# A minibinder on a saccharopine dehydrogenase related protein

We start with a 72-residue minibinder that lays its first helix, the loop before it and its tail against a saccharopine dehydrogenase related protein from Bacilli. Nothing here is measured: every structure and every effect is predicted.

The target: MNILILGGNGAIARLVSEQIINDQDAHNVNISLFLRNTKRVDDLTKLSNIDSIEGDLDNYNSIVSAMDGQDLIFDATGAAATSERTKNIIKAMHTTTIKRIISINNLGIYDEVPGEFGIWNAKMVGNHTRYGRESADLLEQSGLDETTLRLAWLTNGNDTDYELTKKGENFKGTTVSRKSVADIVFKIVKNPNYLIHESVGINRPGTDGNRPQF

The starting binder: DEEDEEVLFIPFNEVEEFEDKLDAAENEEEIRKLIDKLIKRFPGFKKEVKGLDSFEELKKAVDKFLNKLRPF

The binder's loop rests on target residues including Val125, His128 and Trp153. Its first helix turns acidic side chains toward target Arg36, Arg40 and Arg85, and its terminal Phe72 sits among hydrophobic side chains. We compare each mutant with the reference, the best design so far.

## The helix and the chain ends

Take D20N with F72Y. Binder Asp20 forms a salt bridge with target Arg36, while Phe72 touches target Ile12, Ile104 and Leu154. Bearing these substitutions, the binder is predicted to bind about as strongly. Asn20 hydrogen-bonds to Arg36, and Tyr72 keeps the packing and hydrogen-bonds to target Asn106, so both seem adequate stand-ins. The reference stays.

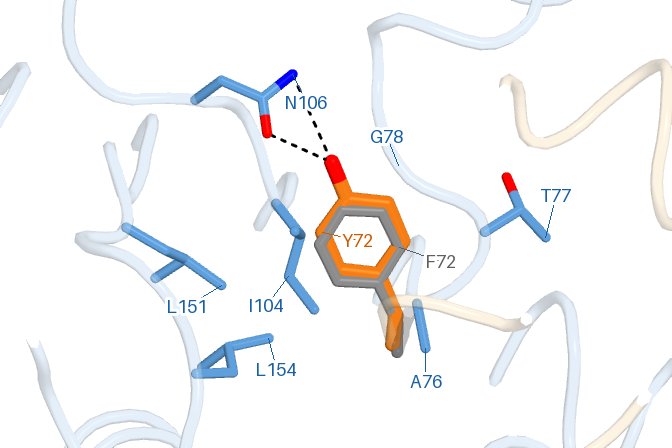
F72Y, old side chain gray and new orange, with target residues including Ile104 and Asn106 in blue. Dashes in these pictures mark polar contacts in a single prediction; the discussion ignores those that don't recur across predictions.

Next come D1L and D4E. Binder Asp1 has no steady partner, and Asp4 only grazes target Trp120 and Met124. The pair neither helps nor hurts computed binding. Neither new residue holds a contact, which probably explains why.

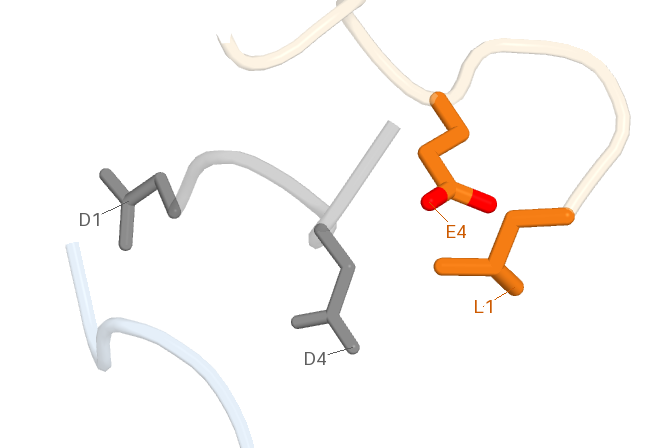
D1L and D4E, old binder overlaid on the new pose, with no target residue close enough to draw.

F72D puts an acid in place of the ring lying against target Ile12, Ile104 and Leu154. This change decreases predicted affinity, and the mutant cannot be placed reliably. A small, charged side chain presumably suits that hydrophobic pocket poorly.

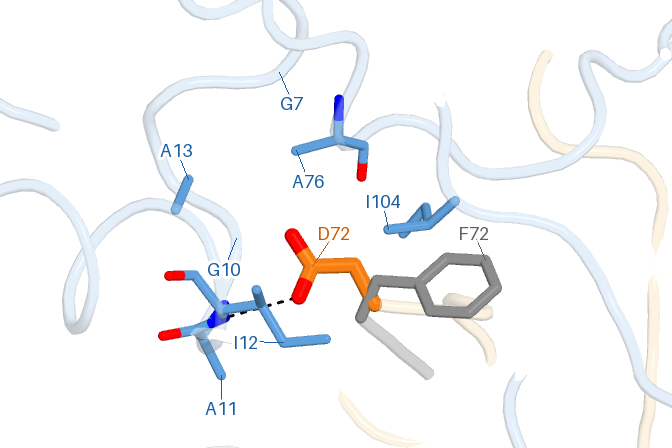
F72D near target Ala11, Ile12 and Ile104.

Now consider E16W with P71Q. Binder Glu16 pairs with target Arg36 and Arg85, and the backbone of Pro71 hydrogen-bonds to target Arg178. According to the prediction, this mutant binds worse than the reference. Its placement is uncertain; losing the acid may matter, but we cannot separate the substitutions.

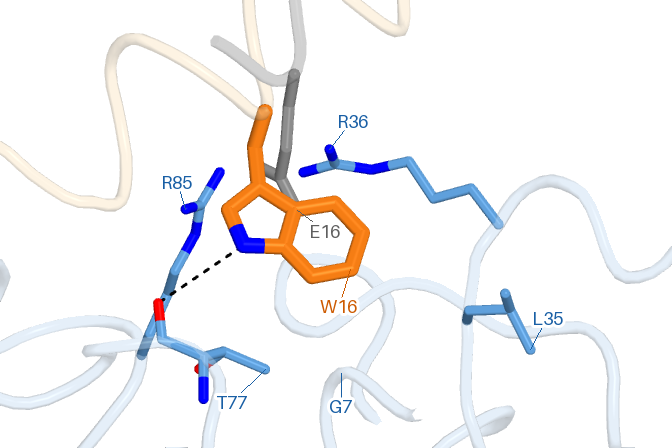
E16W near target Arg36 and Arg85.

## The loop and the arginine surface

F9S with E16Y replaces that same acid and the binder ring touching target Ala80, Val125 and His128. Compared with the reference, this produces looser predicted binding. There is no dependable pose to inspect, though lost packing and lost charge are both plausible causes.

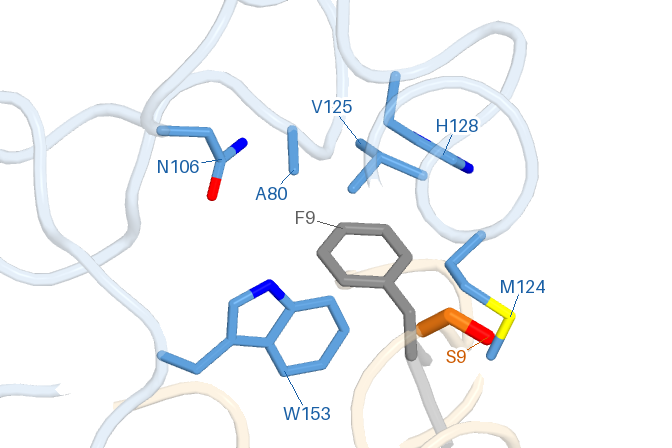
F9S, overlaid on the earlier pose, near target Val125, His128 and Trp153.

We turn to F12Y and E17D. Binder Phe12 rests on target Thr77, and Glu17 has no regular partner. With these substitutions, the binder is expected to bind more strongly. Tyr12 also reaches target Gly7, and Asp17 forms a salt bridge with target Arg36. Binder Glu19 gains a bridge to target Arg40, while Glu16 loses its bridge to Arg85. Either substitution could be responsible, and both enter the new reference.

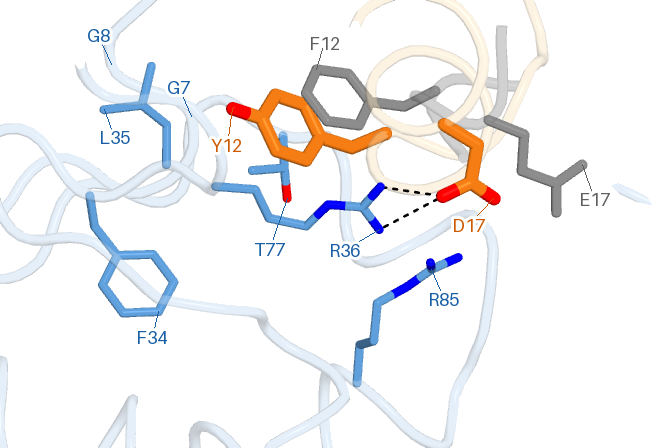
F12Y and E17D near target Gly7, Arg36 and Thr77.

What about N13T with E16L? Binder Asn13 leans on target Arg85, while Glu16 lies against target Arg36 and hydrogen-bonds to its backbone. The combination hurts modelled binding. Thr13 only brushes the target, and Leu16 has no steady contact. Leucine's side chain cannot make that hydrogen bond, a likely contributor.

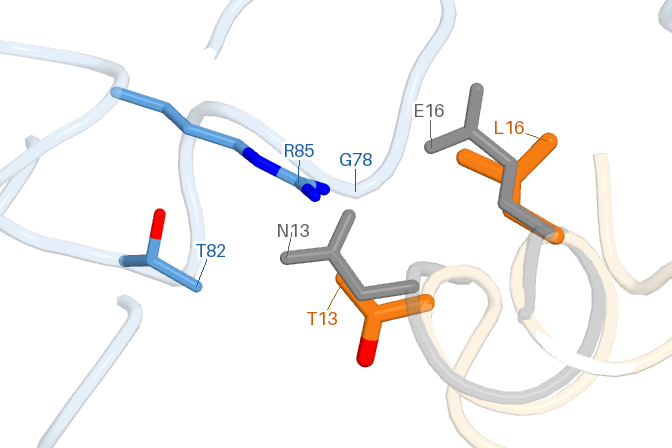
N13T and E16L, old binder overlaid on the new pose, with target Gly78, Thr82 and Arg85.

Next are F9W and D23W. Binder Phe9 now touches target Asn106 and His128; Asp23 hydrogen-bonds to target Asn37 and pairs with Arg40. Together the changes decrease predicted affinity. Trp9 meets target Val125, His128 and Trp153, and Trp23 covers target Asn37, Lys39 and Arg40. Perhaps the added bulk cannot repay the lost polar bonds.

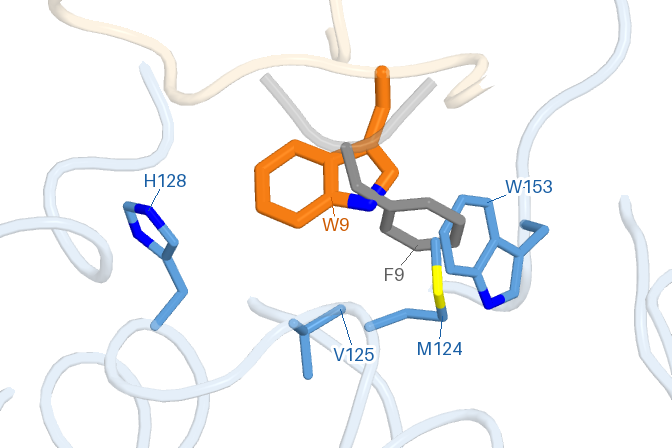
F9W, old binder overlaid on the new pose, near target Val125, His128 and Trp153.

E19Q neutralizes the binder glutamate that bridges to target Arg40. The prediction has this mutant binding worse than the reference. Gln19 still rests on Arg40, but the bridge disappears, as do binder Asp63's bridge to Arg40 and Glu16's contacts with target Arg36. Since the shape hardly changes, charge is probably what counts.

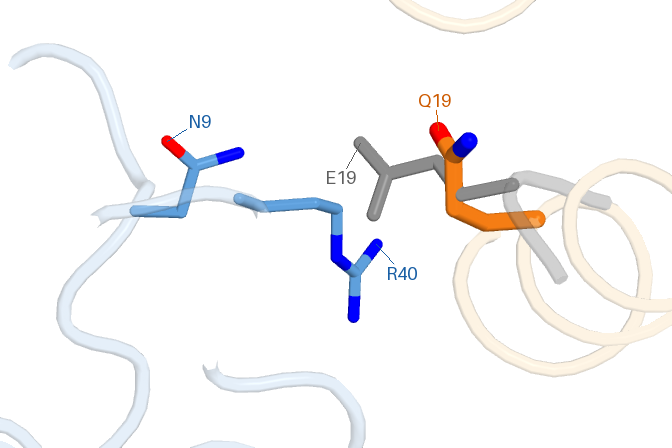
E19Q near target Asn9 and Arg40.

F9M with E19L replaces that glutamate and the ring against target Asn106 and His128. Set against the reference, the pair gives looser computed binding. Met9 touches target Val125 and Trp153 instead, and Leu19 meets Arg40 without a salt bridge. That fits a need for charge at position 19, though methionine's share is unknown.

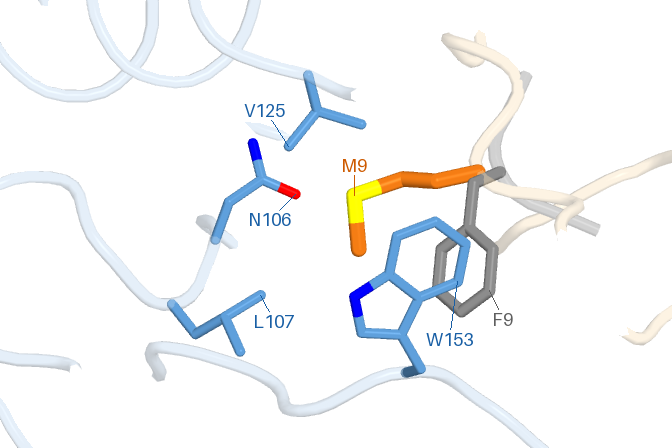
F9M, old binder overlaid on the new pose, near target Asn106, Val125 and Trp153.

Now take N13E and D20F, where binder Asn13 touches target Arg85 and Asp20 pairs with target Arg36. Carrying both, the binder has essentially unchanged predicted strength. Glu13 contacts target Ala81, and Phe20 lies against Arg36, where a ring may compensate for the salt bridge. We keep the reference.

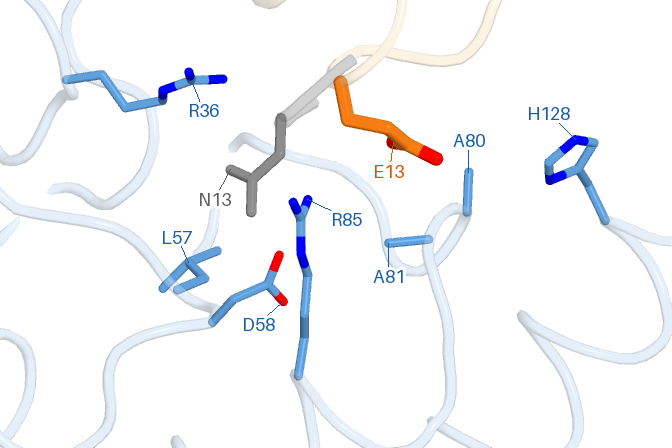
N13E near target Arg36, Ala81 and Arg85.

In the D4E and V7Y mutant, the old Asp4 has no steady contact, and the old Val7 touches target Met124 and Trp153. These substitutions neither help nor hurt modelled binding. Glu4 stays free and Tyr7 keeps the same partners, apparently adding little. Neither is carried forward.

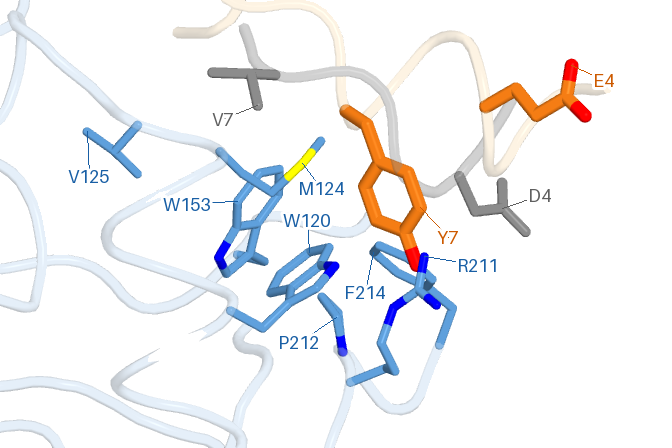
V7Y and D4E, with target Trp120, Met124 and Trp153.

## The tail and the contacts around target Arg36

P71V changes the binder residue whose backbone hydrogen-bonds to target Arg178. This substitution increases predicted affinity and joins the reference. Val71 keeps that bond, and binder Tyr12 gains one to the backbone of target Asn9. Releasing proline's constraint may let the binder settle more comfortably.

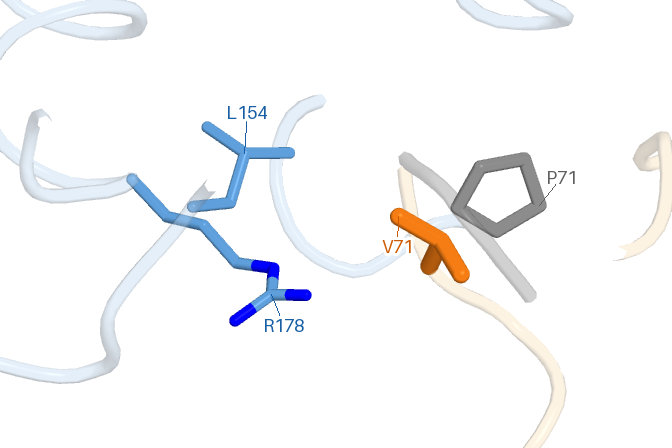
P71V near target Leu154 and Arg178.

E16K reverses the charge of the side chain that hydrogen-bonds to the backbone of target Arg36. According to the prediction, the mutant binds far worse than the reference. No trustworthy pose emerges. Lysine cannot accept that hydrogen bond and is probably repelled by the arginine.

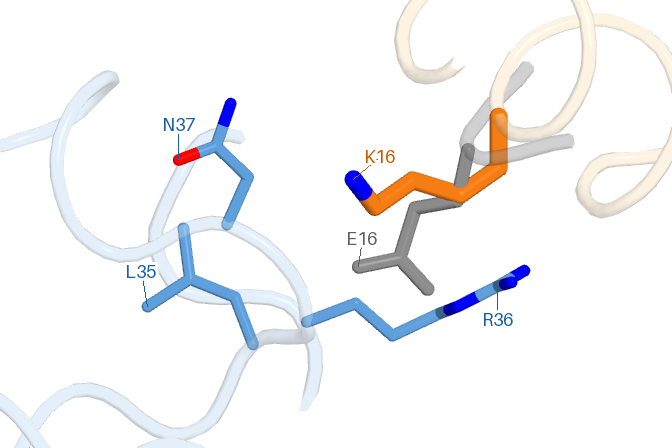
E16K near target Leu35, Arg36 and Asn37.

Consider R70A with F72D. Binder Arg70 touches target Asn9 and Gly10, close to the like charge of Arg40, while Phe72 occupies its pocket. Compared with the reference, this produces much looser predicted binding. Ala70 scarcely reaches the target; Asp72 keeps its backbone bonds but packs only against target Ile12, and binder Val71 loses its bond to Arg178. The emptied pocket likely contributes, as F72D alone suggests.

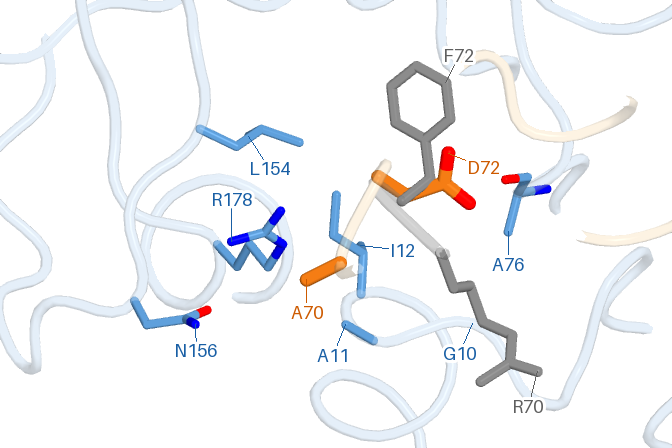
R70A and F72D near target Ile12, Leu154 and Arg178.

E16M and R70F alter the contacts with target Arg36 and with target Asn9 and Gly10, respectively. Bearing both, the binder is predicted to bind far less strongly. Met16 merely skims Arg36, and Phe70 retains only Gly10. The missing glutamate is again a suspect, but Arg70 may matter too.

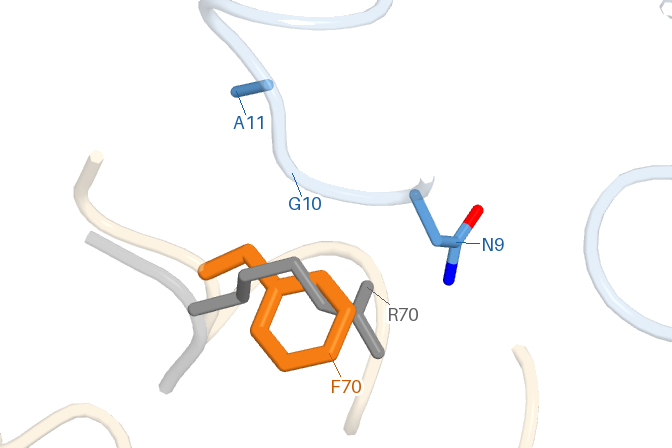
R70F near target Asn9, Gly10 and Ala11.

Now we pair V7Y with N13T. Binder Val7 touches target Trp153, and Asn13 rests on and hydrogen-bonds to target Arg85. The combination helps computed binding and becomes the reference. Tyr7 reaches target Trp120, Arg211 and Pro212. Thr13 keeps Arg85 and adds a backbone hydrogen bond to target Arg36, while binder Phe9 packs more widely. Each substitution has appeared in other company without a gain, so context seems important.

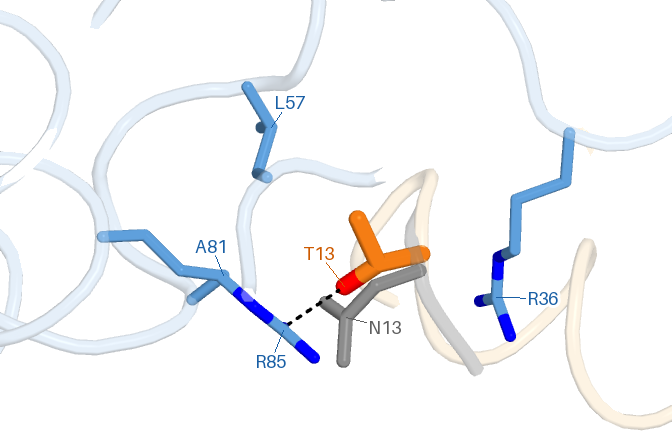
N13T near target Arg36, Ala81 and Arg85.

## The whole interface

The best design overall carries V7Y, F12Y, N13T, E17D and P71V. It is predicted to bind far better than the start, with a confidently modelled interface.

Its sequence: DEEDEEYLFIPYTEVEDFEDKLDAAENEEEIRKLIDKLIKRFPGFKKEVKGLDSFEELKKAVDKFLNKLRVF

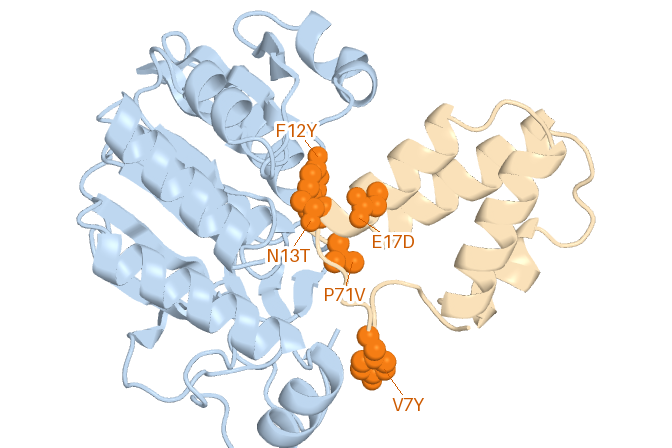
The final complex, target pale blue and binder pale orange, with side chains that differ from the start as orange spheres.

So what does this target want? The predictions favor an acidic helix facing target Arg36 and Arg40. The clearest cases are binder Glu16 and Glu19, supported by Asp17, Asp23 and, from another helix, Asp63. Position 20 appears more tolerant.

They also favor aromatic anchors on the binder: phenylalanine or tyrosine at 72 for the hydrophobic pocket, with valine rather than proline before it, and probably Phe9 against target His128. Tyr7 with Thr13, and Tyr12 with Asp17, are favored as pairs, while the changes at positions 1 and 4 offer little.

The predictions argue against an acid at 72, a neutral residue at 19 and, especially, a positive charge at 16. Keeping binder Phe9, Asp23 and Arg70 also looks prudent, although we see them replaced only alongside other substitutions.